The target is bacterial glutamate 5-kinase, or possibly a single domain of it. The site combines helices, short stretches of strand and loops, and presents arginines alongside hydrophobic and acidic side chains. The binder is a nanobody (VHH).

Target sequence: MPRRLRLKNRKRWIFGAPPAGEITVDEGATAAILERGSSLLPKGIKSVTGNFSRGEVIRICNLEGRDIAHGVSRYNSDALRRIAGHHSQEIDAILGYEYGPVAVHRDDMITR

Starting nanobody: QVQLQESGGGLVQAGGSLRLSCAVSGISVSSADLYWYRQAPGKQRELVAIIYYSGKITYADSAKGRFTISRDNTKNTVYLQMDNLKPEDTAVYYCNAWYYFRDYWGQGTQVTVSS

Predicted structure:
Amino acid sequence: MPRRLRLKNRKRWIFGAPPAGEITVDEGATAAILERGSSLLPKGIKSVTGNFSRGEVIRICNLEGRDIAHGVSRYNSDALRRIAGHHSQEIDAILGYEYGPVAVHRDDMITR
Amino acid sequence: QVQLQESGGGLVQAGGSLRLSCAVSGISVSSADLYWYRQAPGKQRELVAIIYYSGKITYADSAKGRFTISRDNTKNTVYLQMDNLKPEDTAVYYCNAWYYFRDYWGQGTQVTVSS
């Protein structure tokens, strides 16, 4: 019986997509992603490189520049720059809108 | 094609309740993240609630304690139960699906809360 239709298809798609940009994260976010399989929150973002839209695949790097994961950004690059380092509850106040509390959801992420 | 159709809006007095429905076609509601947004005249659209495809739920502060998002996988429908309505809740309410990294929007349903 086929079990190939499980919900892993979106992660396989992410694996094959070339990154449109890059997000550098702090040590806490690096550990959360690699060790606990956590979503990336704005608080953990140190910098954003490139120009990309909501829904595009991006590279996630640690402070040393090492590629630790790829994922789908829930915010465009300009929005991420504005909310980087802020708590998720501040998103709406900073942007005037929000798409929820995460920058990259754990289910839309592949660790490397 | 993915389509979303909201219903259940209308005029209600303050303190009253409404249940909004979002009928979804083209995808299963269990395969998407489903959102309710609202937009009041002269304001930007704001998030009200999310139900992730996993079933995890998140509410905006303005909705906590008064609104409940839910879904019925058999009817392929998402709901927003709104209780203790206030005039400040007056807005067009939009259903949204996030499916394979794209947004899909309904047309909106008007909710008007009179004092």

All structures and changes in binding described here come from computational prediction, with nothing measured in the lab. Residues are numbered sequentially along each chain, without an antibody numbering scheme.

In the starting design, CDR1 meets target Arg74 through a salt bridge from Asp33 and a hydrogen bond from Tyr35. In CDR2, Tyr52 rests against target His105, Tyr53 against Leu7, Arg10 and Asp107, and Thr58 against Pro101. In CDR3, Trp98 lies on target Arg54 and Gly55, Asp103 forms a salt bridge with Arg54, and Phe101 nestles among Arg10, Trp13, Ile14, Gly55, Val72 and Asp108. Framework residues Gln44 and Leu47 touch target Gly96 and Glu98, respectively. Each edit is made on the best design so far and judged against it.

The first design carries p.Asp103Glu in CDR3 and comes out far behind in the prediction. Asp103 pairs with target Arg54, whereas the glutamate version cannot be placed reliably on the target. The charge is the same and the side chain is only one methylene longer, which suggests that this salt bridge depends on precise reach.

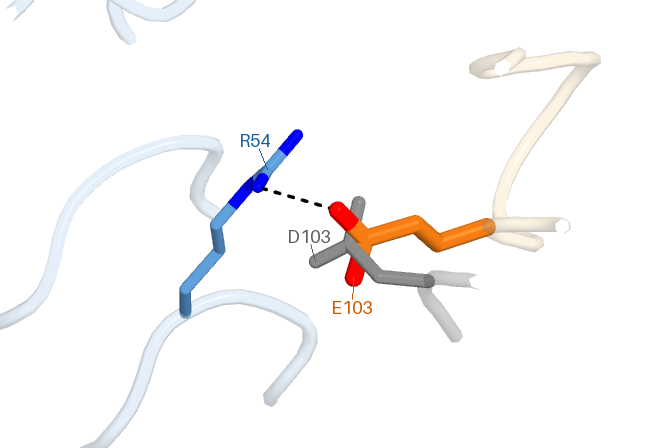
The edit p.Asp103Glu beside target Arg54, with the old side chain in gray, the new one in orange and the target in blue. The close-ups each come from a single predicted structure, whose polar contacts are dashed; the description keeps to bonds found in a majority of the models.

In CDR1, p.Asp33Tyr is predicted to be strongly deleterious. It removes the carboxylate that pairs with target Arg74, and no dependable arrangement of the complex emerges. An aromatic ring can stack on arginine, but here it appears to be no substitute for a small acid.

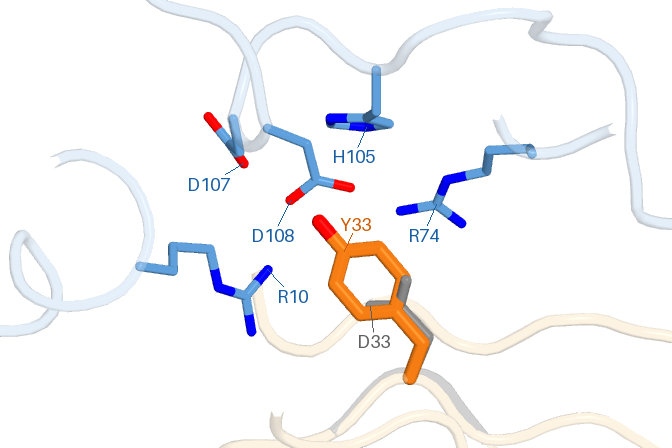
The p.Asp33Tyr variant laid onto the earlier pose, with target Arg10, Arg74, His105, Asp107 and Asp108.

The design with p.Tyr35Trp, also in CDR1, underperforms badly in silico. Tyr35 hydrogen-bonds to target Arg74, and with tryptophan the nanobody's placement becomes uncertain. Indole lacks the hydroxyl that can accept a hydrogen bond from arginine and is also bulkier; either difference could be responsible.

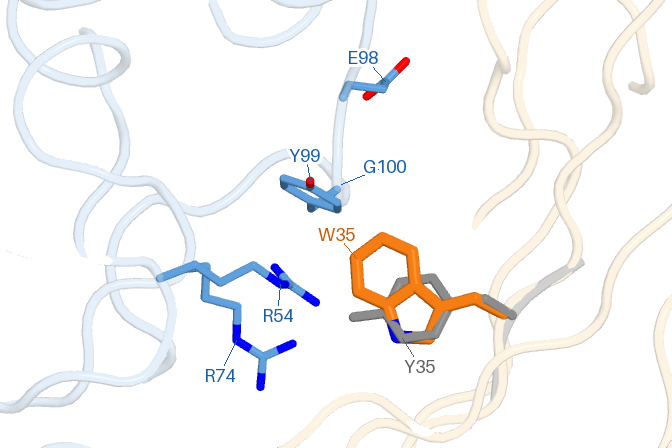
The p.Tyr35Trp variant superposed on the earlier pose, near target Arg54, Arg74, Glu98, Tyr99 and Gly100.

The CDR2 edit p.Tyr53Asn is expected to reduce affinity. Tyrosine lies against target Leu7, Arg10 and Asp107 and hydrogen-bonds to Asp107, while asparagine only grazes Arg10 and Asp107. Binder Tyr100 picks up a contact with target Leu5, but that apparently does not make up for what the short, neutral amide gives away.

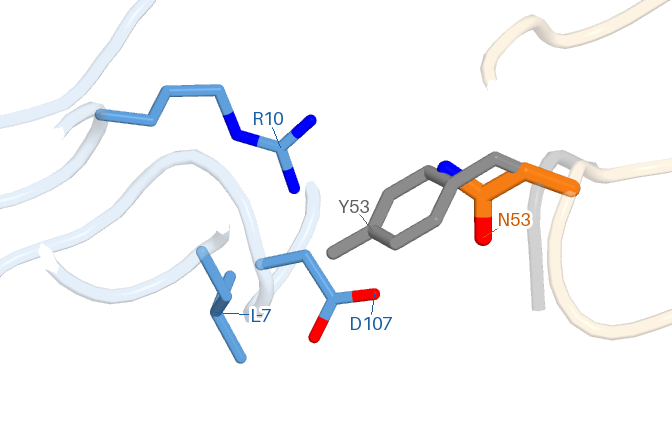
A close view of p.Tyr53Asn with target Leu7, Arg10 and Asp107.

With p.Ser31Tyr in CDR1, the design falls far behind in the prediction. Serine makes only a glancing contact with target Arg10, and the tyrosine variant has no trustworthy binding mode. The contacts do not explain so large a loss, though there may be too little room for a ring.

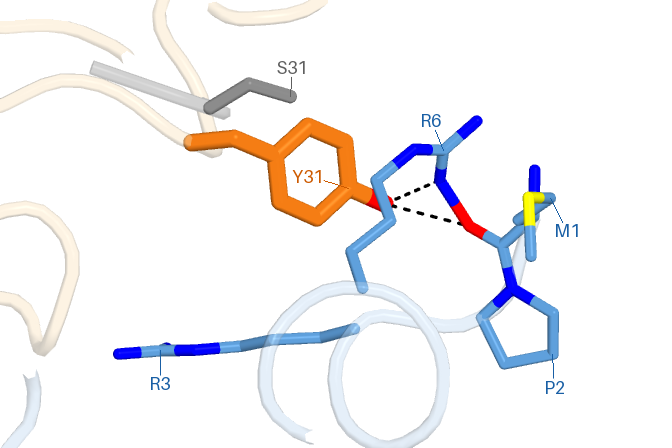
The edit p.Ser31Tyr with target Met1, Pro2, Arg3 and Arg6.

A large drop in affinity is expected from p.Ile50His in CDR2. Isoleucine brushes the target loop at Tyr99, Gly100 and Pro101, and histidine leaves the complex poorly defined. Although it has little direct contact, the aliphatic side chain may support the nanobody's binding face in a way that a polar ring cannot.

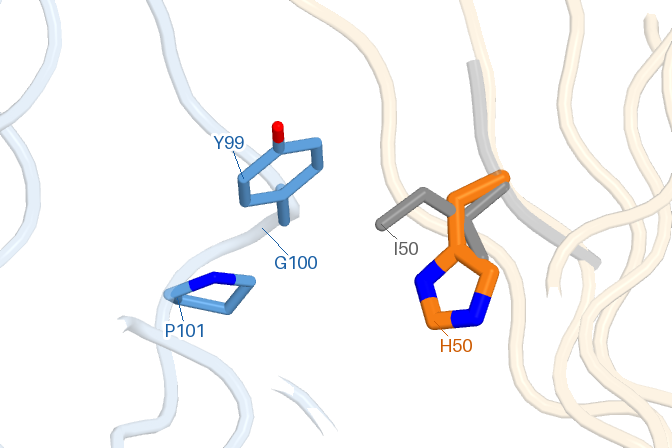
The p.Ile50His variant laid onto the earlier pose, beside target Tyr99, Gly100 and Pro101.

The nearby edit p.Tyr52Lys underperforms by a wide margin in silico. Tyrosine rests on target His105, but the lysine variant docks differently, with Lys52 forming a salt bridge to target Glu22 and lying close to the like charge of Arg59. That salt bridge belongs to a different pose, so it cannot be read as an addition to the original interface.

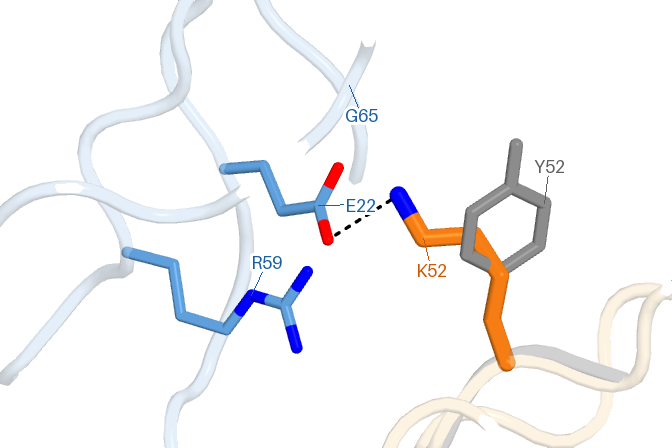
The edit p.Tyr52Lys with the old binder laid onto the new pose, showing target Glu22, Arg59 and Gly65.

Back in CDR1, p.Asp33Asn comes out far behind in the prediction. Asparagine keeps nearly the shape of aspartate but lacks the charge for a salt bridge with target Arg74, and the complex no longer takes a reliable form. This points to the charge itself, since added bulk cannot be blamed as it could with tyrosine.

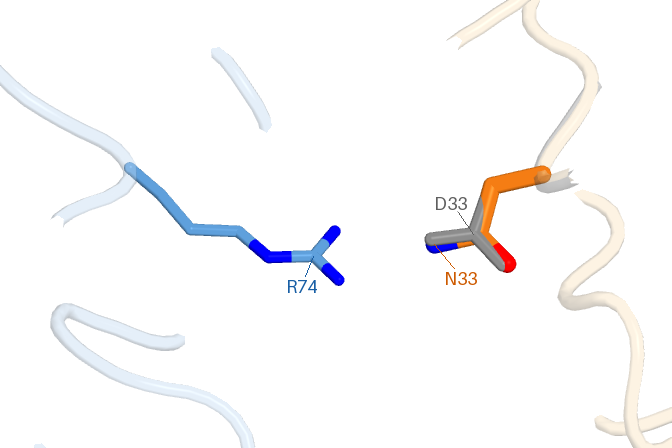
The p.Asp33Asn variant superposed on the earlier pose, next to target Arg74.

The CDR2 edit p.Ile50Asp is predicted to be highly deleterious. The light contact with target Tyr99, Gly100 and Pro101 gives way to an uncertain placement of the whole nanobody. Together with the histidine result, this suggests that the position prefers a nonpolar side chain, perhaps because polar groups are costly to shield from water.

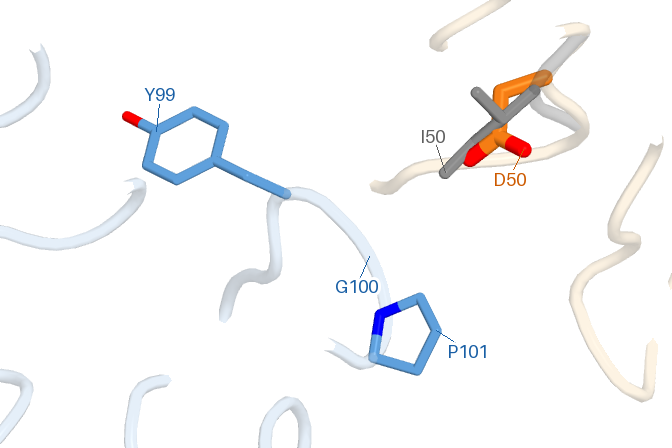
The p.Ile50Asp variant laid onto the earlier pose, with target Tyr99, Gly100 and Pro101.

With p.Ser30Asp in CDR1, the design comes out ahead in the prediction. Serine has no consistent partner, whereas aspartate forms a salt bridge with Arg6 on a target helix. Binder Tyr100 also settles against target Arg10. The gain plausibly comes from adding a complementary charge at a previously unused position. This becomes the best design so far, and Asp30 is carried forward.

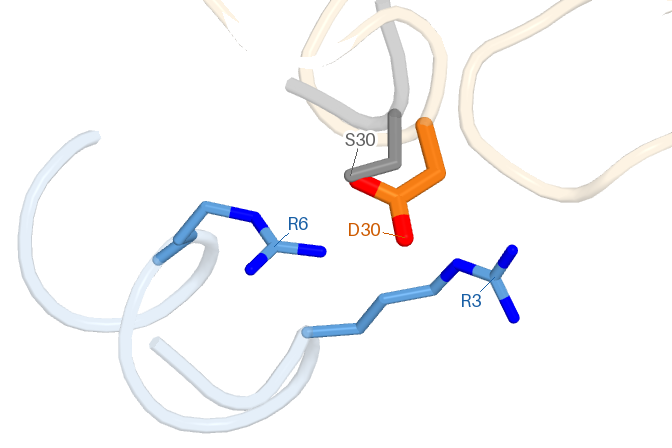
A close view of p.Ser30Asp with target Arg3 and Arg6.

On that background, p.Tyr100Leu in CDR3 is expected to reduce affinity. The tyrosine lies against target Arg10, while leucine keeps no steady contact with the target. A flat ring probably suits the arginine better than a shorter, branched side chain does.

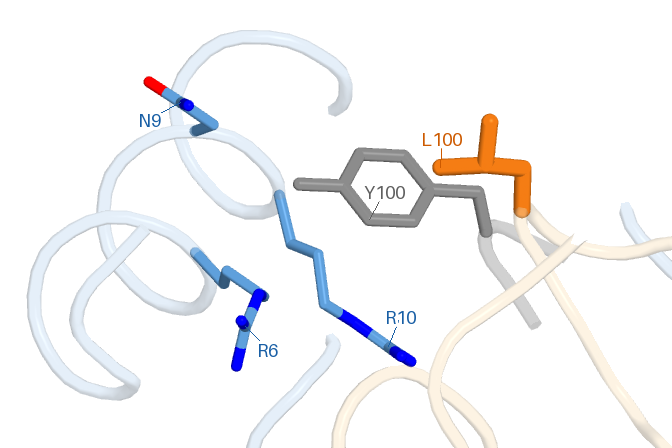
The edit p.Tyr100Leu beside target Arg6, Asn9 and Arg10.

The design carrying p.Asp30Trp underperforms in silico. Tryptophan still engages target Arg6, leaning on it and making a backbone hydrogen bond, but the salt bridge is gone. Charge pairing seems to be worth more here than a larger contact surface, and Asp30 stays.

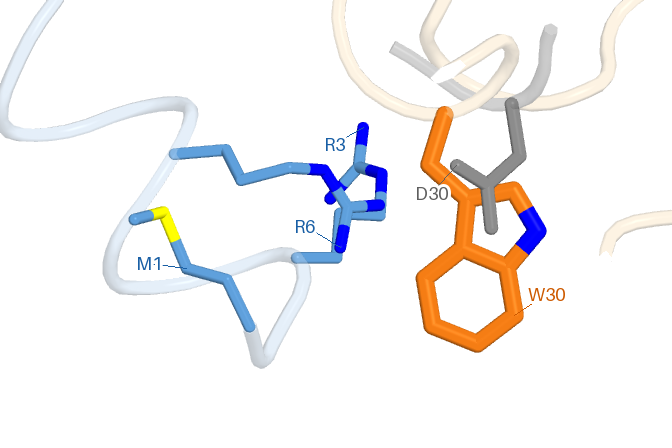
The edit p.Asp30Trp with target Met1, Arg3 and Arg6.

The CDR1 edit p.Asp33Ile is expected to reduce affinity sharply. A hydrocarbon side chain cannot replace the salt bridge to target Arg74, and no convincing complex is predicted. Aromatic, amide and aliphatic replacements all fare similarly, and what they share is the loss of negative charge.

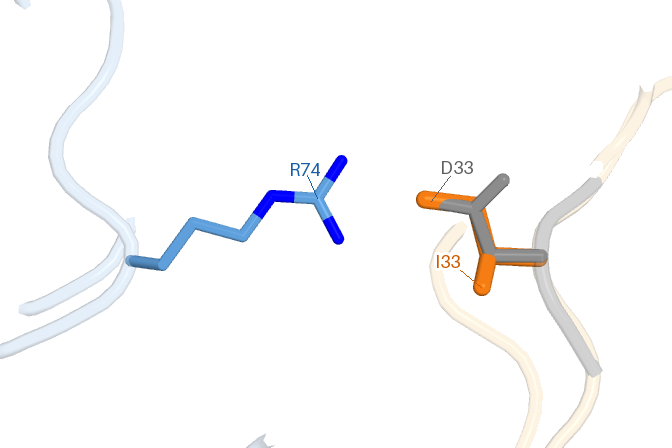
The p.Asp33Ile variant laid onto the earlier pose, beside target Arg74.

Repeated with Asp30 now in place, p.Asp103Glu again lands far behind in the prediction. Where aspartate pairs with target Arg54, glutamate once more leaves the binding mode unresolved. The added interaction in CDR1 evidently does not make this CDR3 position more tolerant.

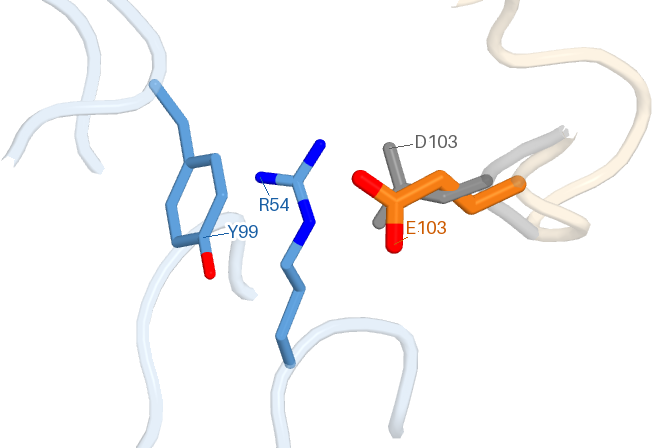
The p.Asp103Glu variant superposed on the earlier pose, with target Arg54 and Tyr99.

Also in CDR3, p.Tyr100Lys is predicted to be deleterious. Lysine gives up the contact with target Arg10 and only skims Trp13. Its neighbors are affected too: binder Trp98 loses a contact it has by now with target Arg74, and binder Phe101 parts from target Ile14. As with leucine, the missing ring is a likely cause, and a positive charge near arginines may add to the cost.

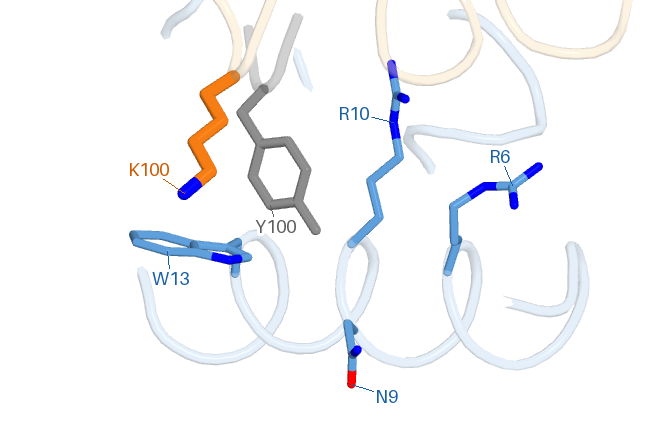
A close view of p.Tyr100Lys with target Arg6, Asn9, Arg10 and Trp13.

At the same position, p.Tyr100Phe outperforms the best design so far in silico. Phenylalanine keeps the contact with target Arg10 and also lies against Trp13. Considered alongside leucine and lysine, this suggests that the ring is the useful part, and that it fits the helix better without the hydroxyl. Phe100 is carried forward with Asp30.

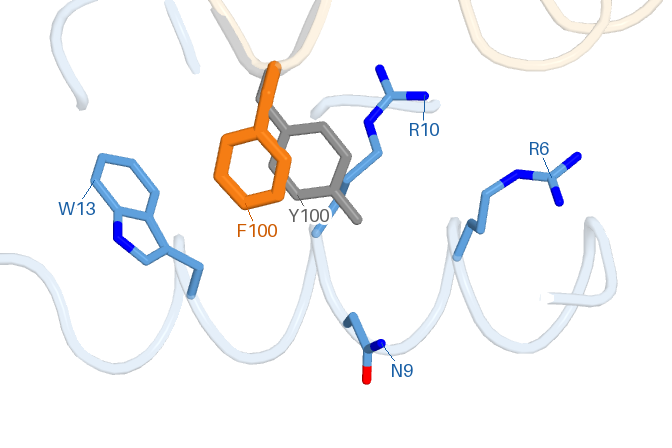
The edit p.Tyr100Phe among target Arg6, Asn9, Arg10 and Trp13.

The CDR2 edit p.Tyr53Glu is expected to enhance affinity greatly. By this stage Tyr53 rests against target Arg3, a shift from its starting contacts, and glutamate instead forms salt bridges with Arg6 and Arg10. Binder Asp30 loses its own salt bridge to Arg6 in the exchange. The contrast with asparagine suggests that charge and reach matter more than removal of the ring, although that edit was made on an earlier background. Glu53 joins the best design so far.

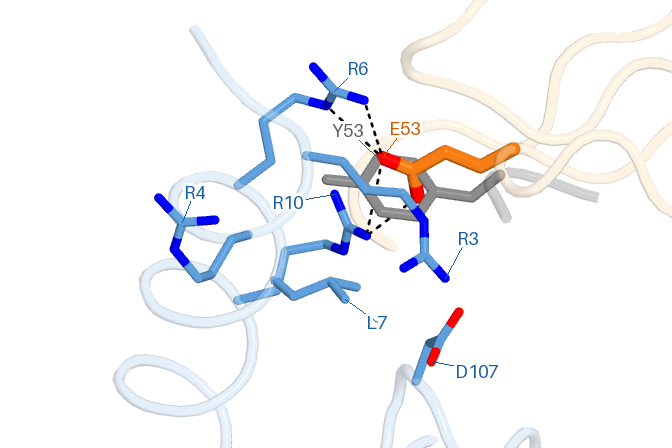
The edit p.Tyr53Glu with target Arg3, Arg4, Arg6, Leu7, Arg10 and Asp107.

With p.Trp98Tyr in CDR3, the design underperforms severely in silico. Tryptophan spans target Arg54, Gly55 and Arg74, while tyrosine still reaches the arginines but loses Gly55. Glycine leaves the backbone open to close approach, and the broad indole probably covers this surface in a way that a smaller ring cannot.

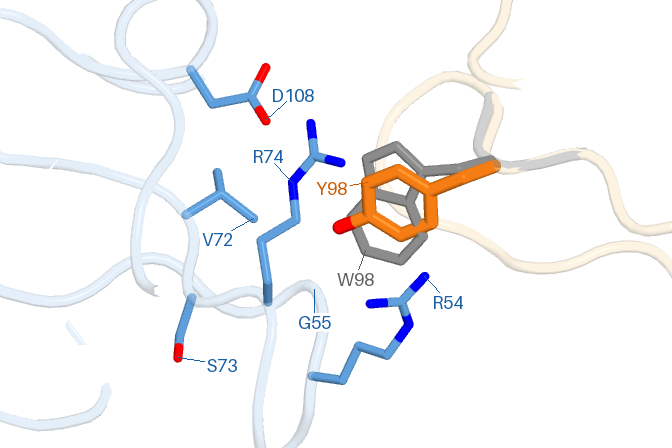
A close view of p.Trp98Tyr with target Arg54, Gly55, Val72, Ser73, Arg74 and Asp108.

The best design overall is p.Ser30Asp/p.Tyr53Glu/p.Tyr100Phe. It comes out far ahead of the starting nanobody in the prediction, and its interface is modelled with confidence.

Final nanobody: QVQLQESGGGLVQAGGSLRLSCAVSGISVDSADLYWYRQAPGKQRELVAIIYESGKITYADSAKGRFTISRDNTKNTVYLQMDNLKPEDTAVYYCNAWYFFRDYWGQGTQVTVSS

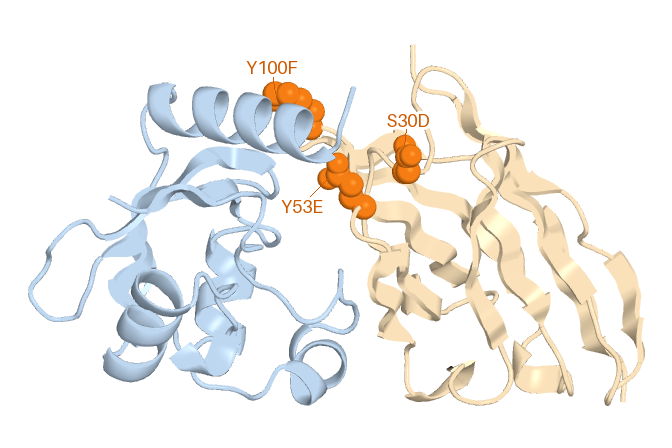
The whole final complex, with the target in pale blue, the binder in pale orange and the side chains that differ from the start as orange spheres.

The predictions favor a binder that meets this target's arginines with well-placed acids and aromatic rings. Binder Asp33 and Tyr35 hold target Arg74, Asp103 pairs with Arg54, and Trp98 lies across both arginines and Gly55. Position 33 appears to need its negative charge, position 103 the short reach of aspartate, and position 98 the full indole. Binder Tyr52 is best left against target His105. Binder Phe101 sits in the patch around target Trp13, Ile14 and Val72, though no edit tests its importance.

Along the target's helical face, the predictions favor glutamate at binder position 53 for Arg6 and Arg10, and phenylalanine at position 100 for Arg10 and Trp13. Aspartate is the best residue tried at position 30, but in the final design it keeps only a backbone hydrogen bond to target Arg6, so the value of its charge alongside Glu53 is uncertain.

The changes to avoid, according to the predictions, are neutralizing Asp33, lengthening Asp103, shrinking Trp98, replacing the rings at positions 52 and 100 with lysine or the latter with leucine, and putting bulkier side chains at 31 or 35 or polar ones at 50. Even lightly engaged binder residues such as Ser31 and Ile50 may leave little freedom for change.